Substitutions in a nanobody against a Streptomyces peptidase inhibitor

The starting design is a nanobody (VHH) with this sequence: QVQLVETGGGLVQAGGSLRLSCAASGSISSIRTMGWFRQAPGKEREFVATISWSGGSTYYADSVKGRFTISRDNGKNMVYLQMHSLKPEDTAIYYCAAFETSGYYVSIKKAYWGQGTQVTVSS

Its target is a peptidase inhibitor from Streptomyces: MKKTRSAGTRTVRWAGAVMLSVVGLSLTAPQAQAAKSDCYAGAFCAYTQDSFAGTPGKVYENNTDLTGFNSFAHPKSIYNHGNSCDVTIYTGKGYTGSQMTIERGDAYTLGSGSTFRLNGIASNKWVNCR

This is the structural model for those sequences.
Amino acid sequence: MKKTRSAGTRTVRWAGAVMLSVVGLSLTAPQAQAAKSDCYAGAFCAYTQDSFAGTPGKVYENNTDLTGFNSFAHPKSIYNHGNSCDVTIYTGKGYTGSQMTIERGDAYTLGSGSTFRLNGIASNKWVNCR
Amino acid sequence: QVQLVETGGGLVQAGGSLRLSCAASGSISSIRTMGWFRQAPGKEREFVATISWSGGSTYYADSVKGRFTISRDNGKNMVYLQMHSLKPEDTAIYYCAAFETSGYYVSIKKAYWGQGTQVTVSS
Repeated sequence: MKKTRSAGTRTVRWAGAVMLSVVGLSLTAPQAQAAKSDCYAGAFCAYTQDSFAGTPGKVYENNTDLTGFNSFAHPKSIYNHGNSCDVTIYTGKGYTGSQMTIERGDAYTLGSGSTFRLNGIASNKWVNCR
Repeated sequence: QVQLVETGGGLVQAGGSLRLSCAASGSISSIRTMGWFRQAPGKEREFVATISWSGGSTYYADSVKGRFTISRDNGKNMVYLQMHSLKPEDTAIYYCAAFETSGYYVSIKKAYWGQGTQVTVSS
């Protein structure tokens, strides 16, 4: 299914800074680390664990290529904490492949049969901004 | 309107077992997935398990795999959560949830929620 909204030809950047997470020293560190609150306002976030556990990958802009970032490779939970927009995610680079739009403020658990859990989120575009 | 009613919560010692039940009623023809979430004091509501209504496919949070089993009753609008090997960290209010989407993509914002049932696991 192809759903296109011409949003112009903006250059897309990776904006997620994950190095603020604690460099995990293993199993002895406190395990009650991440929550949806680690997905800062303005971000779309992907977590490799259920229930928004662990340090999320964060994006604030449109990105044509997220394949270099582990948080987006096999996410188990995702959260749109964007300020004003929905976010459309894609399994292919450059807004190609299967797509799904996550409404502003919505969060999802991705089951093991989910295309995005199996194939990853390879690009994202902020849409329906208000 | 979808109504979800949970029963079966209570106090149990660590290592013990409980079985939660959820009855769904009302405008349920559009429901495709049901499940359980939980919320401990001071924490966000977290996913526990889901079951697809038509196919029976299940999905579990890593923290409960092997200890909890979700199931449903054919011919009734009932979903169950069998909990074994309970730990103090399982202490929470357990919420039944219903979704109009398949179990692979469960939206937290669009869920129908029950009132919750308290599970307390003492050490």

Every structure and outcome here is computed, and none is measured. Residues are numbered sequentially along each chain, not by an antibody scheme.

The binder's CDR3 runs along a target strand and the loop after it, with Y104, V106 and I108 pairing backbone to backbone with target G111, T109 and A107. Binder Y105 lies on a largely hydrophobic patch, while binder S107, K109 and K110 meet an acidic area around target E103 and D106. In the framework, E44 rests against target K36, F47 lies against target D50 and T109, and D62 forms a salt bridge with target K76.

1. S107T is predicted to make the binder inferior to the starting design. The serine hydrogen-bonds to target D106 and sits against target Y108, whereas the variant cannot be placed reliably on the target. Threonine keeps the hydroxyl but adds a methyl branch, which suggests that shape matters here as well as polarity.

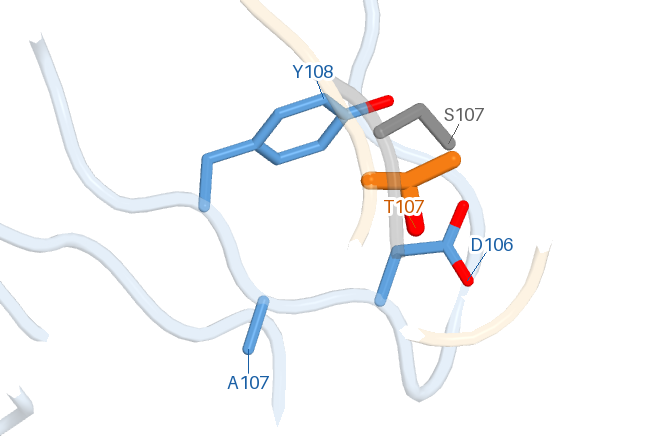
S107T beside target D106, A107 and Y108, with the old side chain gray, the new one orange and target residues blue. Here and below, any dashes link polar atoms that lie close in one sampled model; the description keeps to bonds found in a majority of the models.

2. For Y105R/V106S, the computed binding verdict is unfavorable. The tyrosine covers target M100, Y108, L110 and F116, and the valine leans on target T109. The variant has no dependable pose. A charged arginine and a small serine probably replace these nonpolar contacts poorly.

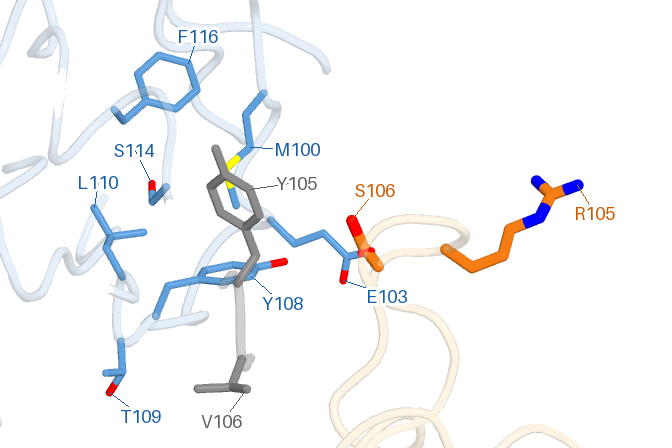
Y105R/V106S laid onto the earlier pose, near target M100, Y108, T109, L110 and F116.

3. Computed against the starting design, Y59W/I108L is strongly positive for binding. In CDR2, Y59 only grazes target G111 and S112, while tryptophan settles against G111. The leucine keeps the backbone pairing with target A107 and also reaches target F52. Closer nonpolar packing at either site could explain the gain, and both substitutions are carried forward.

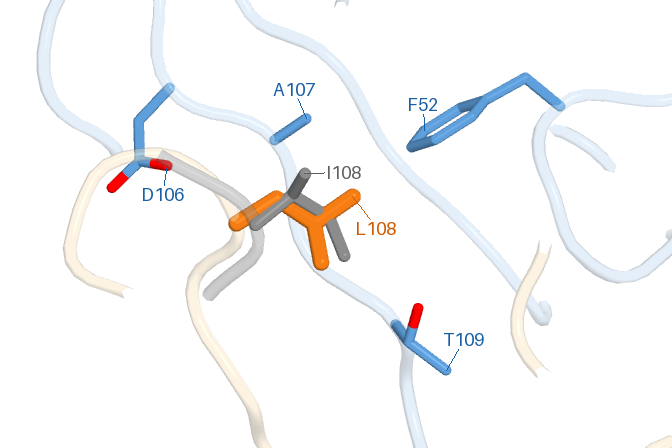
I108L near target F52, D106, A107 and T109, with the old binder laid onto the new pose.

4. Where Y104F/S107I is made, predicted affinity falls sharply. Binder Y104 lies along target G113 and S114, and binder S107 bonds to target D106. Both hydroxyls are removed, and no reliable pose emerges. Isoleucine is branched like the earlier threonine, so position 107 is a plausible cause, though the phenylalanine may contribute.

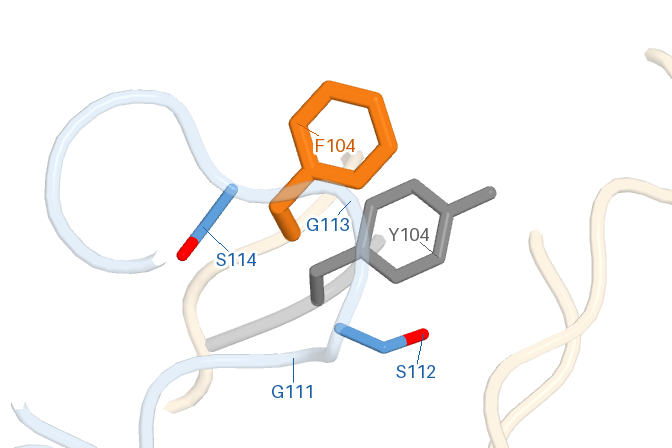
Y104F beside target G111, S112, G113 and S114.

5. Modelled affinity after K109Y stands far below that of the best design so far. In that design, the lysine forms a salt bridge with target E103, bonds to the backbone of target R104 and rests on target D106. With tyrosine, the binder's placement becomes uncertain. A flexible, positive side chain seems to suit this acidic area better than a neutral ring.

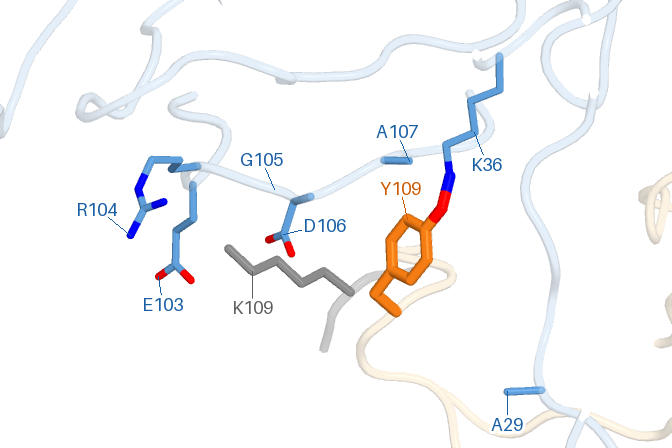
K109Y with target E103, R104, G105 and D106.

6. W59S probably gives a better binder, according to the prediction. Serine still contacts target G111 and adds a hydrogen bond to the backbone of target S112, while the backbone of binder D62 regains a bond to target D50. A large ring is apparently unnecessary beside this loop. S59 is carried forward with L108.

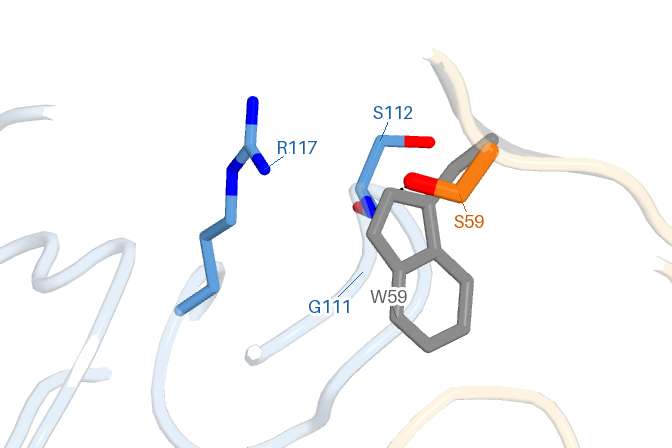
W59S near target G111, S112 and R117, with the old binder laid onto the new pose.

7. Y105D/L108D is expected to leave the binder far inferior to the best design so far. The tyrosine covers the hydrophobic patch and bonds to target T115, and the leucine lies on target F52 and A107. The variant finds no convincing pose. Aspartates likely offer too little nonpolar surface, and their charges are costly to bury.

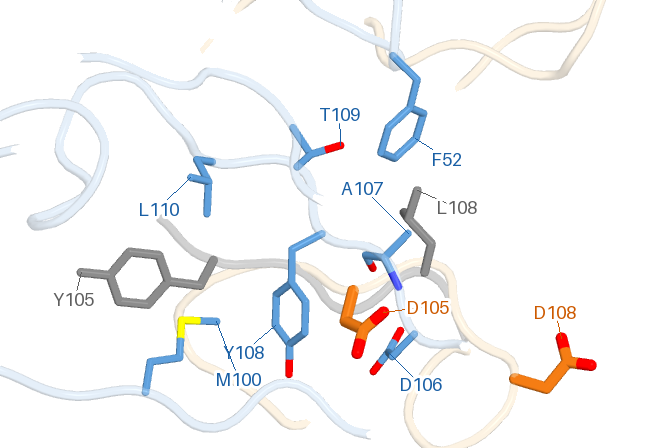
Y105D/L108D laid onto the earlier pose, near target F52, M100, A107, Y108 and L110.

8. Looking at S59G/Y105W, the predicted verdict is strongly unfavorable. Glycine gives up the serine's contacts with target G111 and S112. Tryptophan still meets target M100, Y108 and S114 but loses L110, T115 and F116, so the larger ring seems to fit the patch less well. Binder V106 also stops packing against target T109, and binder D62 loses its bond to target D50. Either substitution could account for the drop.

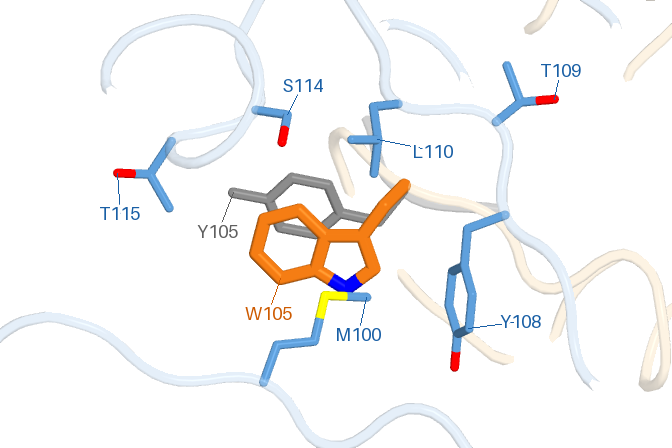
Y105W near target M100, Y108, L110, S114 and T115, with the old binder laid onto the new pose.

9. Against the best design so far, Y104L/L108G computes as strongly negative for binding. Binder Y104 lies over target G111, G113 and S114, and binder L108 over target F52 and A107. The variant's pose is too uncertain to read. Glycine removes a packing side chain and loosens the backbone, and leucine may match the target loop less well than a flat ring.

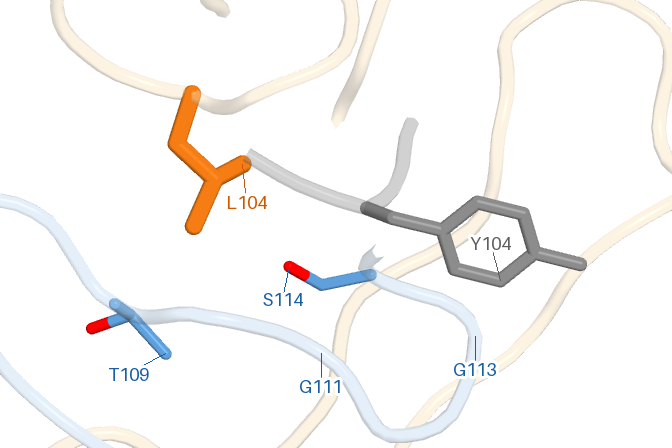
Y104L laid onto the earlier pose, near target T109, G111, G113 and S114.

10. With T58V/L108T, modelled affinity drops steeply. Binder position 58 only brushes target S112, before and after. Threonine at 108 loses target F52 and the backbone pairing with target A107. The backbone of binder K109 also lets go of target D106, although binder K110 gains a bond to target Y108. The contacts point to the shorter, more polar residue at 108, without isolating it.

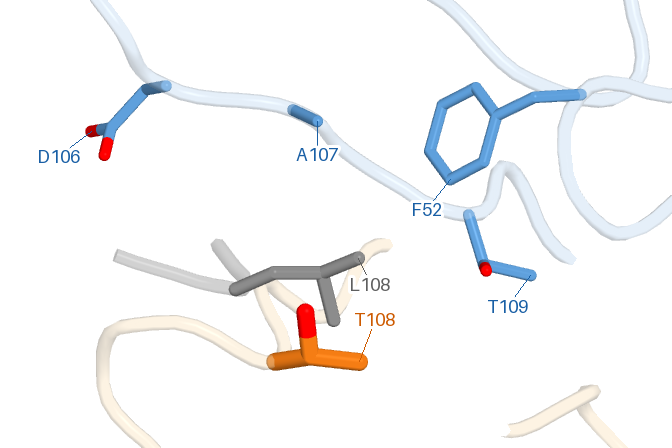
L108T beside target F52, D106, A107 and T109.

11. Predicted affinity after Y104L/S107A lies far below that of the best design so far. The ring over target G113 and S114 is gone, and alanine cannot make the serine's hydrogen bond to target D106. No trustworthy pose remains to show which loss matters more.

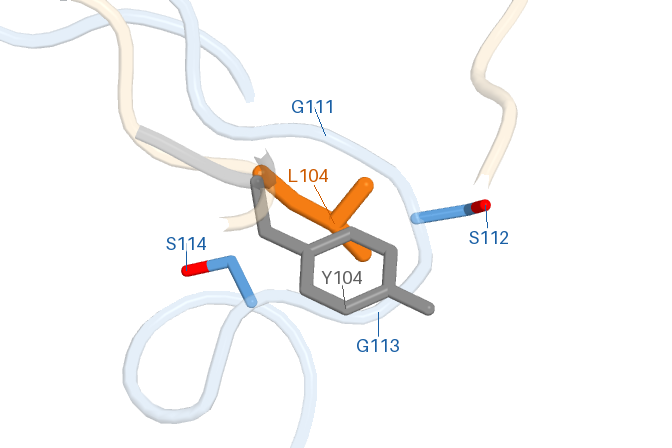
Y104L laid onto the earlier pose, near target G111, S112, G113 and S114.

12. Y104A/K110Y is, by computation, probably a worse binder. Alanine keeps the backbone bond to target G111 and still touches S114, but no longer packs against G111 or G113. Tyrosine replaces the lysine's salt bridge to target E103 with a hydrogen bond and packing. The pose shifts and binder K109 takes up that salt bridge, which may soften the loss.

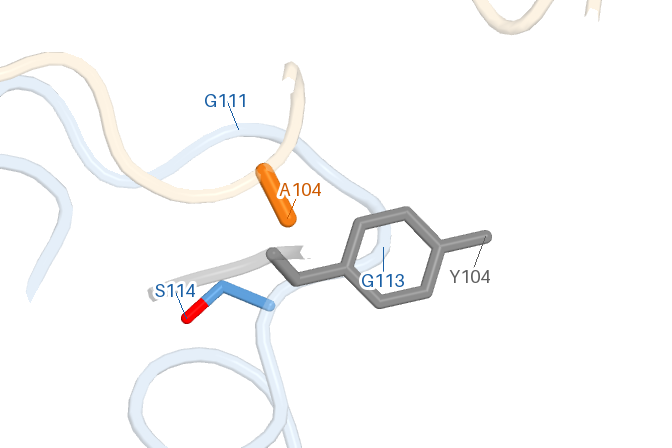
Y104A beside target G111, G113 and S114.

13. V106S/S107K is predicted to make the binder much weaker than the best design so far. The valine rests on target T109 and the original serine bonds to target D106, but the variant has no settled pose. Lysine might seem a good partner for that aspartate, yet it may be too long for a site where even threonine fares poorly. Losing the valine may also count.

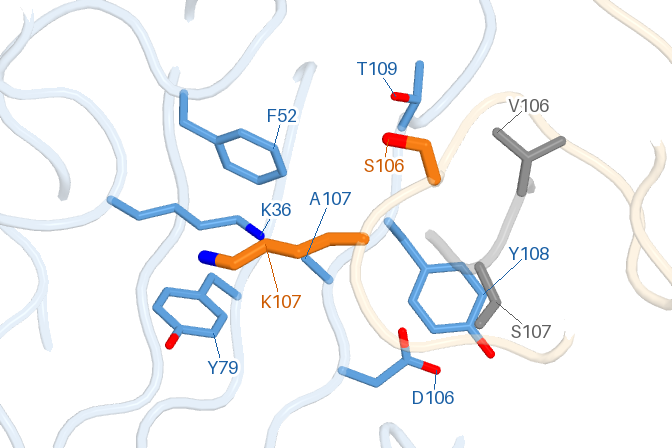
V106S/S107K laid onto the earlier pose, near target D106, A107, Y108 and T109.

14. For Y104F/L108N, the modelled verdict is strongly unfavorable. The original residues contact the target's G111 loop and its F52 and A107, and the variant cannot be positioned with confidence. Polar asparagine probably suits the nonpolar site poorly. Y104F never appears alone, so its own effect is unknown.

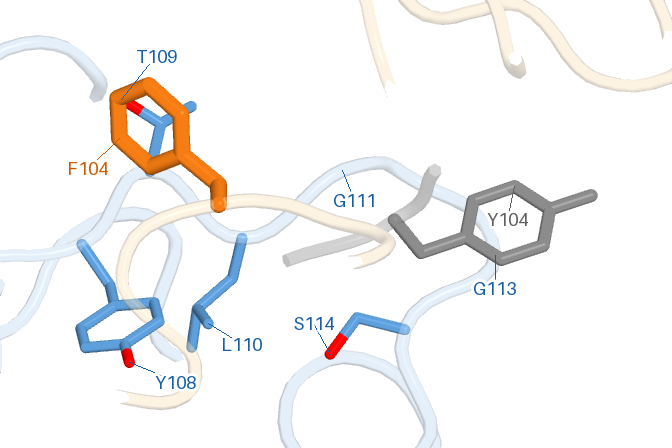
Y104F laid onto the earlier pose, near target T109, L110, G111, G113 and S114.

15. Computed against the best design so far, Y104A/K109N is strongly negative for binding. Alanine retains the contacts with target G111, G113 and S114. Asparagine stays on target D106 and bonds to the backbone of target G105 instead of R104. Nearby, binder Y105 loses target F116 and its bond to the target T115 backbone, and binder V106 loses its packing on target T109. This loosening and the missing positive charge may explain the result.

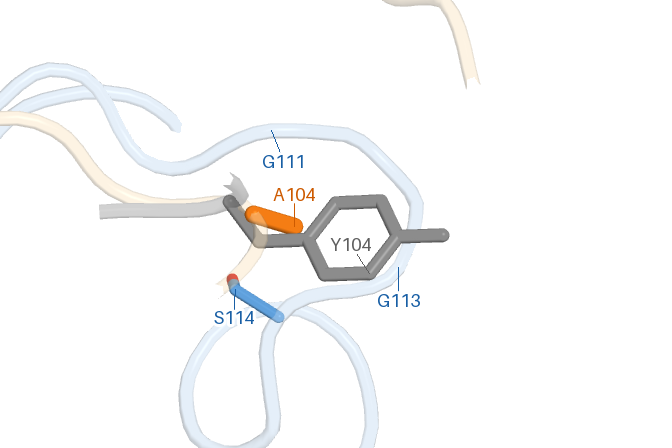
Y104A with target G111, G113 and S114.

16. Where V106W/L108Y is made, predicted affinity climbs. Both positions keep their backbone pairing. Tryptophan extends from target T109 to G111, and the new tyrosine touches target Y108 as well as F52 and A107. Binder K109 gains a salt bridge with target E103, while binder S59 loses its bond to target S112. Broader aromatic packing is a likely reason, though neither substitution can be credited alone, and both are kept.

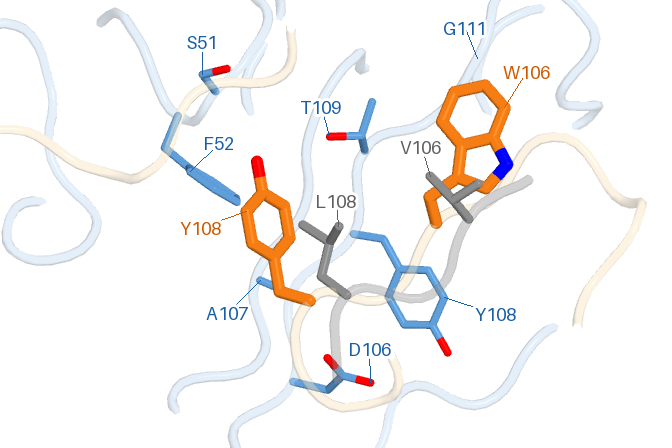
V106W/L108Y near target F52, A107, Y108, T109 and G111, with the old binder laid onto the new pose.

The best design overall carries Y59S/V106W/I108Y and is predicted to bind far better than the start, in a confidently modelled pose. Its sequence is: QVQLVETGGGLVQAGGSLRLSCAASGSISSIRTMGWFRQAPGKEREFVATISWSGGSTSYADSVKGRFTISRDNGKNMVYLQMHSLKPEDTAIYYCAAFETSGYYWSYKKAYWGQGTQVTVSS

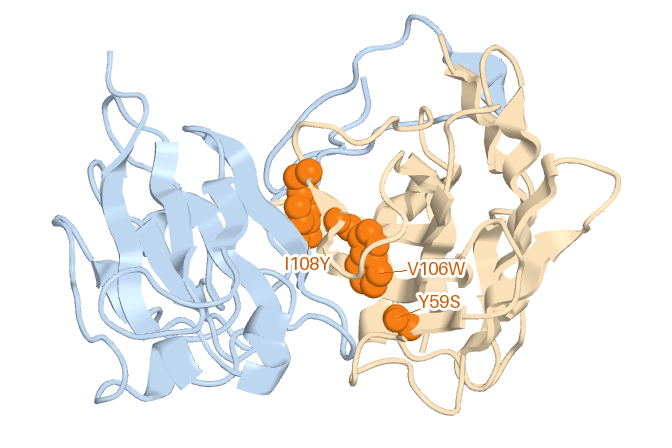
The whole final complex, with the target pale blue, the binder pale orange and the side chains that differ from the start as orange spheres.

Against this target, the predictions favor an interface carried by binder positions 104 to 110, with the backbone paired to target A107, T109 and G111. The best designs keep tyrosine at 104 over the glycine-rich loop and at 105 on the hydrophobic patch. They have valine or tryptophan at 106, and leucine or tyrosine at 108 to reach target F52. These preferences all come from paired substitutions, so they are less certain.

Single substitutions give firmer support for serine over threonine at binder position 107, lysine over tyrosine at 109, and serine over tryptophan at 59. Lysine at 110, facing target E103, also appears worth keeping. The predictions disfavor variants with charged residues or tryptophan at 105, serine at 106, or glycine or short polar residues at 108, along with those that replace Y104, S107 or either lysine facing the acidic area.